Design review of a minibinder for a pyridoxamine 5'-phosphate oxidase family protein

The target was a pyridoxamine 5'-phosphate oxidase family protein from Nocardioidaceae, possibly one domain of it.

Target sequence: MPEPAELSYAQCRELIGSGVLGRVAFADDHGIAVLPVNYSIVNEAIVFRTSAYSTLARLPAHETKGAAASFQVDHVDYDTKTGWSVLARGATEVIDDDDELAHIKRTWDPEPWASGPRPIYIRLRFKELSGRRLTAH

Starting binder sequence: MKIVIVEIELIELLGKPYFRVSFEFKDEDSKFLDKPTNGQFVPYPYTEENFKRLKKRLERIKKNGYEVIIE

Backbone model:
Amino acid sequence: MPEPAELSYAQCRELIGSGVLGRVAFADDHGIAVLPVNYSIVNEAIVFRTSAYSTLARLPAHETKGAAASFQVDHVDYDTKTGWSVLARGATEVIDDDDELAHIKRTWDPEPWASGPRPIYIRLRFKELSGRRLTAH
Amino acid sequence: MKIVIVEIELIELLGKPYFRVSFEFKDEDSKFLDKPTNGQFVPYPYTEENFKRLKKRLERIKKNGYEVIIE
Repeated sequence: MPEPAELSYAQCRELIGSGVLGRVAFADDHGIAVLPVNYSIVNEAIVFRTSAYSTLARLPAHETKGAAASFQVDHVDYDTKTGWSVLARGATEVIDDDDELAHIKRTWDPEPWASGPRPIYIRLRFKELSGRRLTAH
Repeated sequence: MKIVIVEIELIELLGKPYFRVSFEFKDEDSKFLDKPTNGQFVPYPYTEENFKRLKKRLERIKKNGYEVIIE
């Protein structure tokens, strides 16, 4: 029973906004890192928080905008074995405008579930969105 | 003054019901949002748990200085 596995951009854009925890992937000194992050969608971008010592917090300070990264989120119903996965590809930057940070904190502040301080706000603007429908067989 | 207009719409994604919540901020801070949408969209799976999550978000926005108007 074939159904289209690939999601449209519009479906991806809706679904990416429905989650609370995803994974960001980026290059670091040891290869490719993948970290779980709580996130919000703001201005067609993923916003998440990280430690002051993370690669993503340090790279934007020393490099141009557009440090490449990917973000993935999914939802799976384990009883029916159905769901979806969305991948966003783009570039990260540190959000350092005080007025913008205040707005995010008042409205869409992503709240990390992991312990430890996460004072640095990162945005990943979507350059590409793609996704797949997950079906059981 | 800070005002947000909230609209809730039932939609279907991948054959499943969601309530899609749109936020339209009407204040000077709106320059931080994309102009064509002027706001944010959050589709919640249609469950009691997600309705509670929406309620908590709206209460937070209100406590942070917004007048929340639901249409």

All structures and binding outcomes here were computed predictions, and none came from an experiment.

Trial 1 applied F25P+Q40W+I61K to the starting binder, the initial reference. Binder F25 lay against target H103, T107 and W108, while Q40 hydrogen-bonded to the target's I41 backbone and touched V42 and W108. Binder I61 grazed target R106 and T107. The mutations were predicted to weaken binding greatly. No reliable complex emerged to inspect, but proline in a strand, a bulky ring in place of a hydrogen-bonding amide, and a charge at a hydrophobic position were all plausible causes.

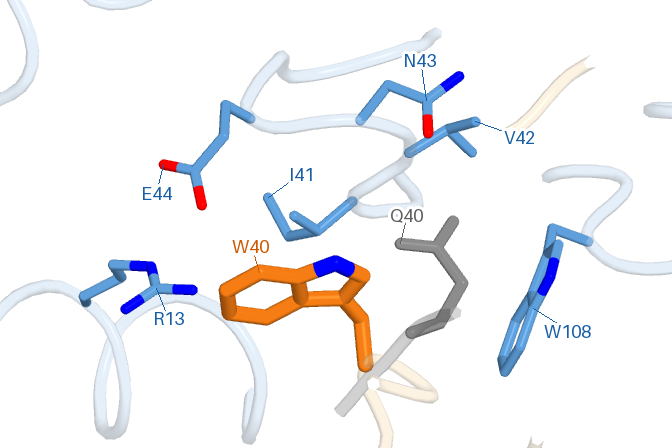
Binder Q40W near target R13, I41, V42, N43, E44 and W108, with the old side chain in gray, the new one in orange and target residues in blue. The close-ups each come from a single predicted structure, whose polar contacts are dashed; only those that persist from model to model count as bonds in the text.

Trial 2 tested F23P+L33I+N64D. Binder F23 rested on target W108, loop residue L33 brushed target N43 and H103, and helical N64 hydrogen-bonded to the target's R106 backbone. This variant was far inferior by the score. Binder D64 traded that hydrogen bond for a salt bridge with R106, I33 only skimmed H103, and P23 still reached W108. Proline lacks a backbone NH, so it may have disturbed the binder's sheet despite keeping its contact.

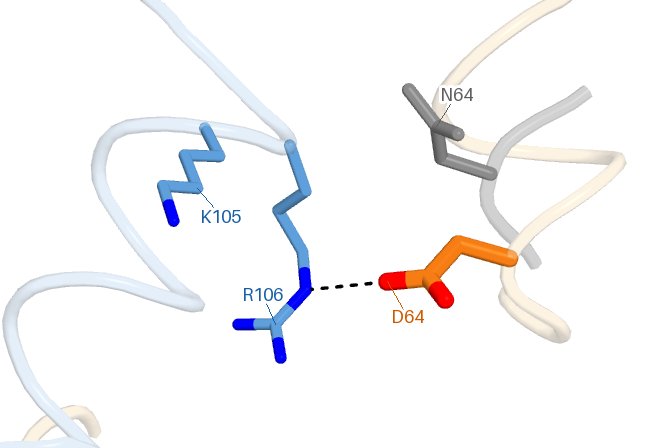
Binder N64D beside target K105 and R106.

Trial 3 combined K2R+I11M+L13V in the binder's first strand. K2 sat near the like-charged target R106, I11 grazed target E14, and L13 covered target E14 and L15. Together they were predicted to be harmful. Binder R2 leaned on R106, M11 had no stable partner, and V13 retained only L15. The shorter valine may have left that target helix less well covered.

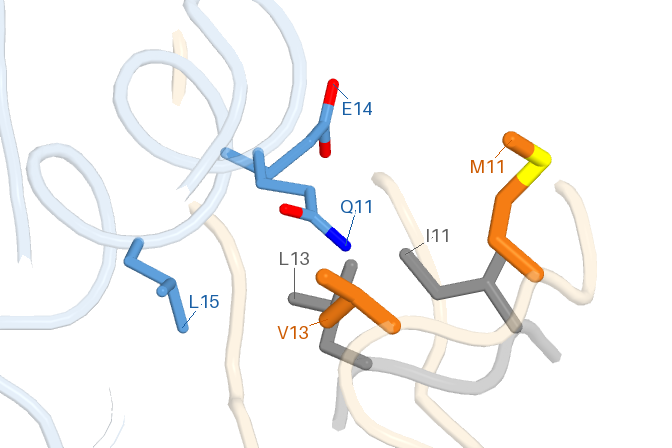
Binder L13V and I11M with target Q11, E14 and L15.

Trial 4 introduced L14F+K16R+N64E. Binder L14 nestled among target L7, L15, W84 and R133, K16 brushed target T82, and N64 held the target's R106 backbone. Predicted binding weakened sharply. The binder shifted, its F14 lost target W84, and its R16 hydrogen-bonded to target H75. Like aspartate earlier, E64 exchanged the backbone hydrogen bond for a salt bridge. Both that exchange and a poor fit of the larger ring could have contributed.

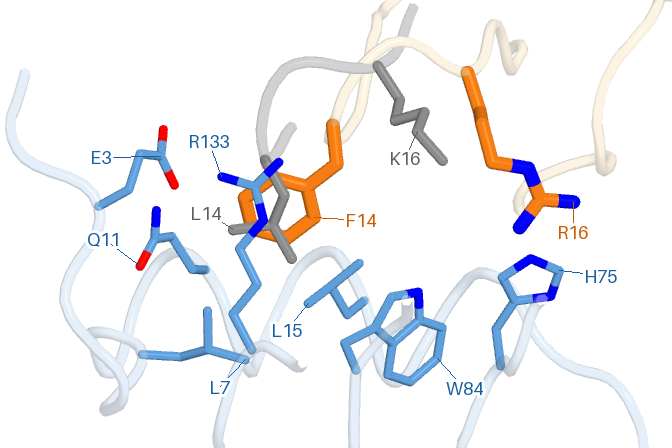
Binder L14F and K16R among target E3, L7, Q11, L15, H75, W84 and R133.

Trial 5 changed the third strand with P43T+P45F. Binder P43 sat against target E14, G17 and S18, whereas P45 had no consistent partner. The pair was predicted to be harmless, with no real gain, and the reference stayed. In a shifted pose, binder F45 met target E14 and L15 and formed a backbone hydrogen bond with E14, while T43 only grazed E14 and binder L13 lost its contacts. Gains and losses apparently canceled.

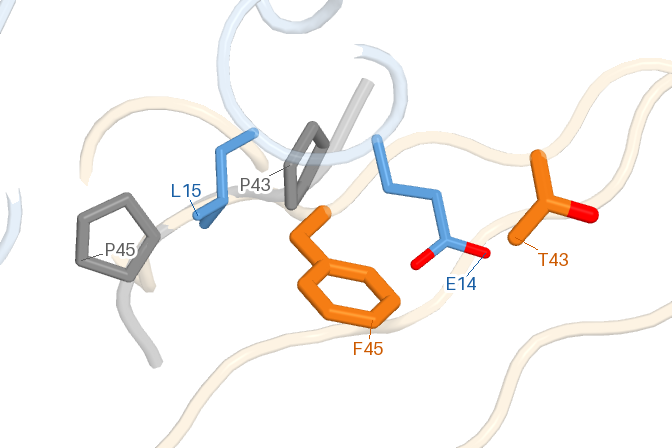
Binder P45F and P43T beside target E14 and L15, with the old binder superimposed on the new pose.

Trial 6 tried P43S+R57K+I61L. Besides P43 on target E14, G17 and S18, this involved binder R57, which lay on target W108, and I61, at the fringe of target R106 and T107. By the score, the variant was about level with the reference, which was retained. Binder S43 hydrogen-bonded to E14, K57 left W108 for the T107 backbone, and L61 settled against T107. These contacts may have offset those surrendered at G17, S18 and W108.

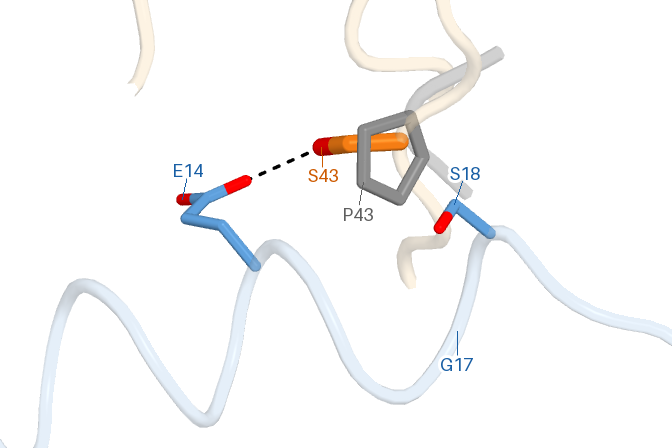
Binder P43S with target E14, G17 and S18.

Trial 7 brought together K2R+I61L+K62R. Binder K2 was close to target R106, I61 made slight contact with target R106 and T107, and K62 had no regular partner. The set was predicted to strengthen binding and became the reference. Binder L61 rested on T107, R2 touched R106 despite their shared charge, and R62 stayed unengaged. Leucine, which suits helices better than isoleucine does, offered a plausible explanation, but it had also appeared in the level trial 6 and was never tested alone.

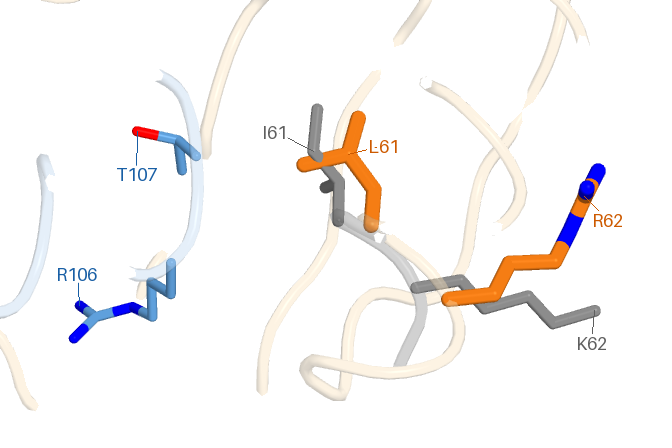
Binder I61L and K62R with target R106 and T107.

Trial 8 added I11M+Y18E to the new reference. Binder I11 skimmed target E14, and Y18 lightly touched target L15, S18 and W84. The result was inferior by the score. Binder M11 again found no partner, and E18 pressed against the equally negative E14, suggesting repulsion. Binder F41 also lost its hold on target R13 and E14.

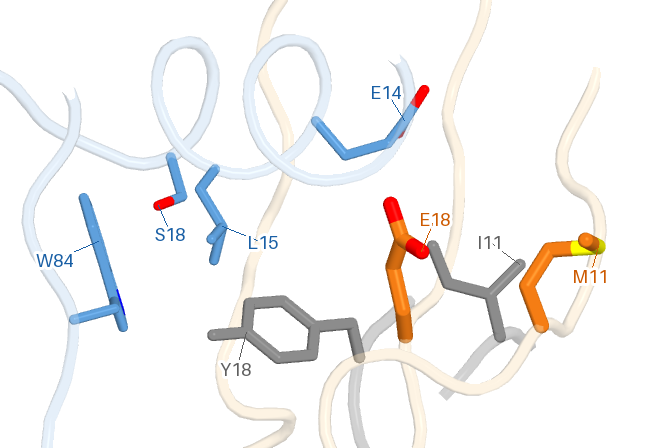
Binder Y18E and I11M near target E14, L15, S18 and W84.

Trial 9 examined K16T+S30I+R60Y. In the reference, binder K16 grazed target T82, S30 had no lasting contact, and R60 only brushed target E111. These mutations were predicted to weaken binding. Binder T16 was unengaged, I30 reached target H103, and Y60 lay on target R106 and T107 while hydrogen-bonding to the K105 backbone. Contacts lost by binder F41, V42 and P43 may have outweighed these additions, as may the removal of a positive charge near acidic E111.

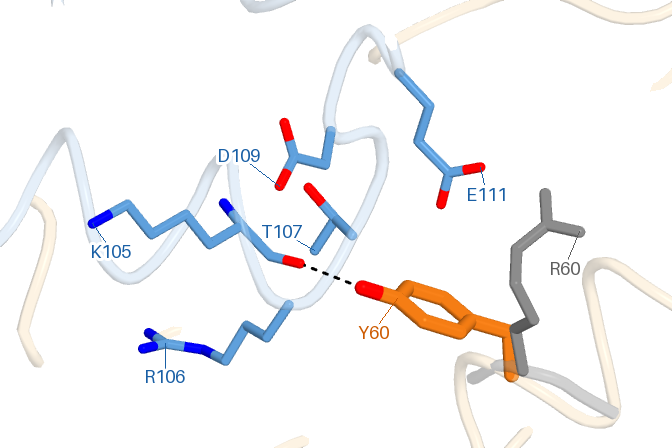
Binder R60Y with target K105, R106, T107, D109 and E111.

Trial 10 consisted of L13F+F41Y+R60Y. Binder L13 covered target E14 and L15, F41 lay against target R13 and E14, and R60 was at the edge of target E111. The combination was predicted to be harmful. Binder Y60 repeated its contacts from trial 9, but F13 kept only L15 and Y41 merely grazed E14. Binder L14 also let go of target L7 and L15, so the larger side chains may have loosened the fit along this helix.

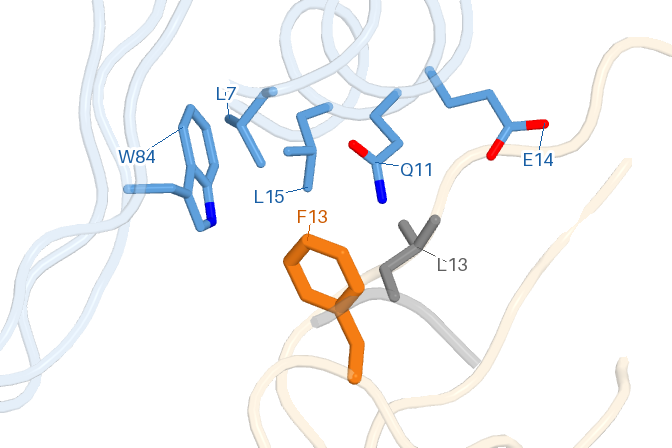
Binder L13F near target L7, Q11, E14, L15 and W84.

Trial 11 paired R2N+F25I. Binder R2 touched target R106, and the F25 ring spanned target H103, T107 and W108. The pair proved far inferior by the score. The pose moved, binder N2 had no stable partner, and I25 kept T107 and W108 but missed H103. Isoleucine probably could not replace the broad aromatic face, although its effect was not separated from that of R2N.

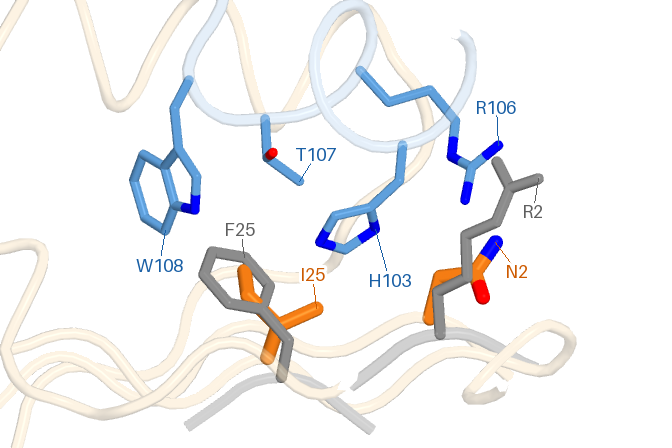
Binder F25I and R2N with target H103, R106, T107 and W108.

Trial 12 tested R2E+S30Y+F41K. Binder R2 lay against target R106, S30 had no partner, and F41 covered target R13 and E14. Binding was predicted to weaken. Binder E2 formed a salt bridge with R106, but Y30 only skimmed target H103 and K41 disengaged. Losing the ring at position 41 may have cost more than the charge pair returned.

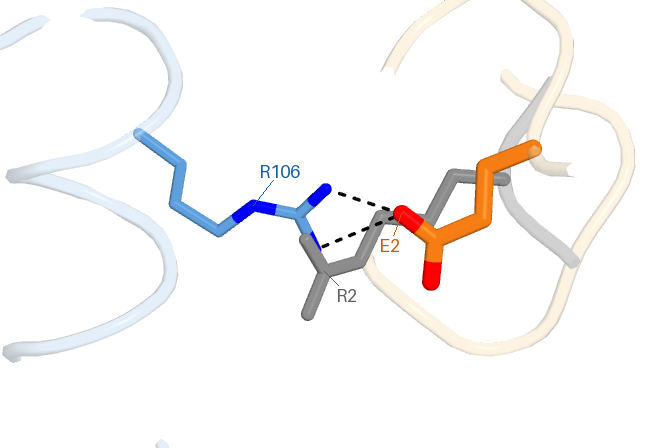
Binder R2E beside target R106.

Trial 13 introduced L13R+T37I+F41L. Binder L13 and F41 both rested on target E14, also reaching L15 and R13 respectively, while loop residue T37 had no steady partner. The set was predicted to be very harmful. The complex was too uncertain for contacts to be assigned. Altering both hydrophobic supports on the same target helix was a possible cause.

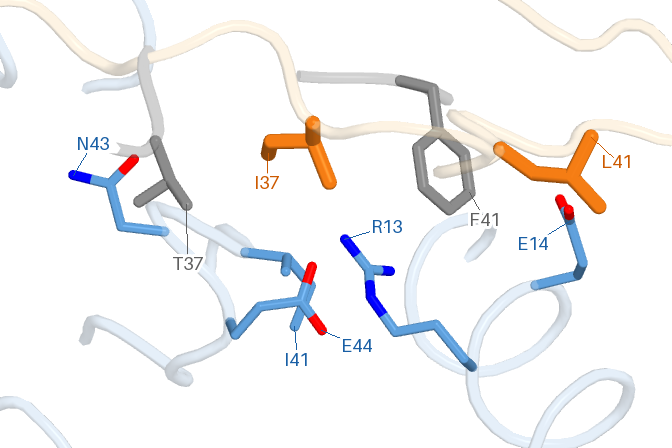
Binder F41L and T37I near target R13, E14, I41, N43 and E44, with the variant superimposed on the earlier pose.

Trial 14 applied R2E+L33Y. Binder R2 sat against the like-charged target R106, and L33 just reached target H103. This variant was far superior by the score and became the reference. Binder Y33 lay against target N43 and H103 and hydrogen-bonded to H103 and W108, while binder K31 gained a salt bridge with target D99. Binder E2 made no steady contact. Tyrosine, offering both a ring and a hydroxyl to these polar and aromatic neighbors, seemed the likelier contributor, though relief of repulsion at position 2 could also have helped.

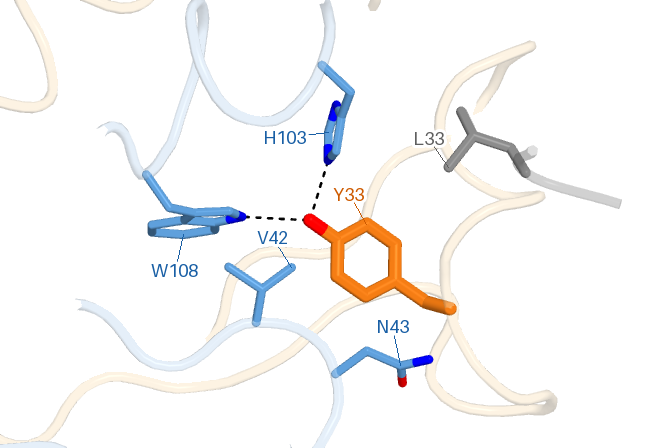
Binder L33Y with target V42, N43, H103 and W108, with the old binder superimposed on the new pose.

Trial 15 made the mutations I11L+Y33T+Q40F in that reference. Binder I11 grazed target E14, and Y33 linked target N43, H103 and W108. Binder Q40 hydrogen-bonded to the target's I41 and N43 backbone and touched W108. A large weakening of binding was predicted. The pose shifted, leaving binder L11, T33 and F40 only brushing target E14, N43 and G17 respectively, and binder F25 and D29 lost H103. Threonine was probably too short to stand in for tyrosine, and phenylalanine could not supply the amide's hydrogen bonds.

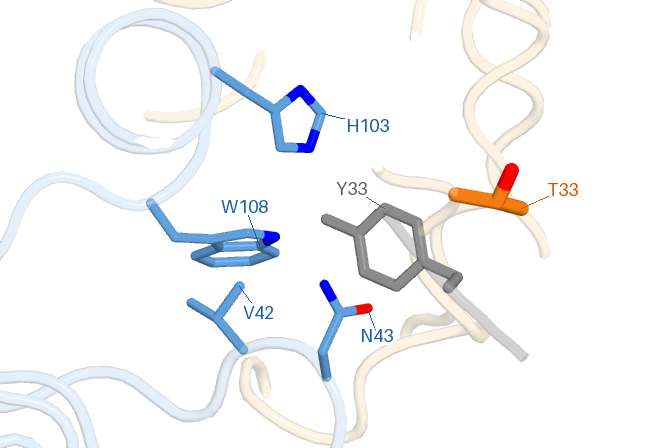
Binder Y33T with target V42, N43, H103 and W108.

Trial 16 combined F32T+L61I. Binder F32 lay across target D99, E100 and H103, with a backbone hydrogen bond to target N43, and L61 rested on target T107. The changes were predicted to be severely harmful. Binder T32 lost its contacts, I61 only grazed R106 and T107, and binder D29 released target H103 and R106. The F32 ring may have held its short helix in place, though the return to isoleucine could have shared the blame.

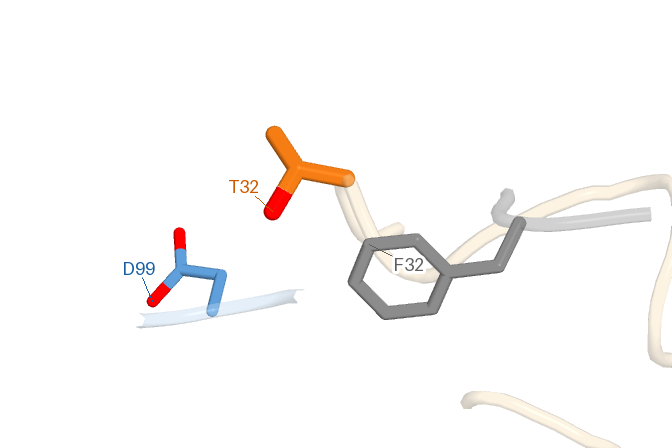
Binder F32T near target D99, with the old binder superimposed on the new pose.

The best design overall came from trial 14 and carried K2E+L33Y+I61L+K62R relative to the start. It was far superior to the starting binder by the score, and its interface was predicted with confidence.

Final binder sequence: MEIVIVEIELIELLGKPYFRVSFEFKDEDSKFYDKPTNGQFVPYPYTEENFKRLKKRLERLRKNGYEVIIE

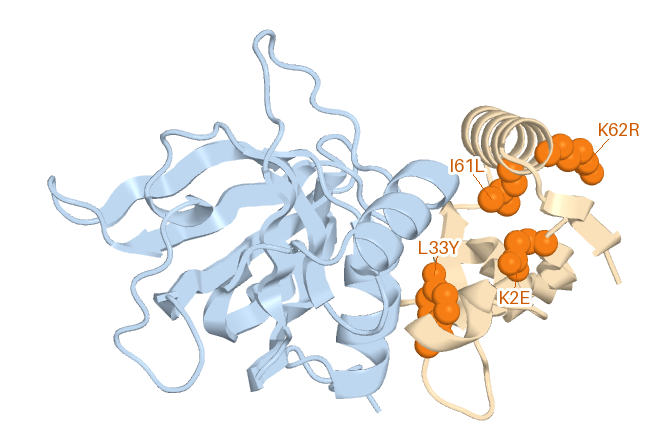
The whole final complex, with the target in pale blue, the binder in pale orange and side chains that differ from the start as orange spheres.

Since mutations always came in groups, the preferences at single positions remained inferences. The predictions favored aromatic coverage of the target surface from D99 to W108, supplied by binder F23, F25, F32 and Y33, with the tyrosine also hydrogen-bonding to target H103 and W108 and binder L61 resting on T107. They favored amides at binder positions 40 and 64, which hydrogen-bonded to the target backbone at I41, N43 and R106. Around target R13, E14, L15 and W84, they favored keeping the hydrophobic fit of binder L13, L14 and F41, while position 43 appeared more tolerant. Salt bridges completed the interface, joining binder R20 to target E14, D29 to R106, K31 to D99, and R60 to D109 and E111. The predictions argued against new prolines in the second strand, smaller residues in place of the interface aromatics, an acid facing target E14, and giving up a backbone hydrogen bond for a salt bridge with target R106.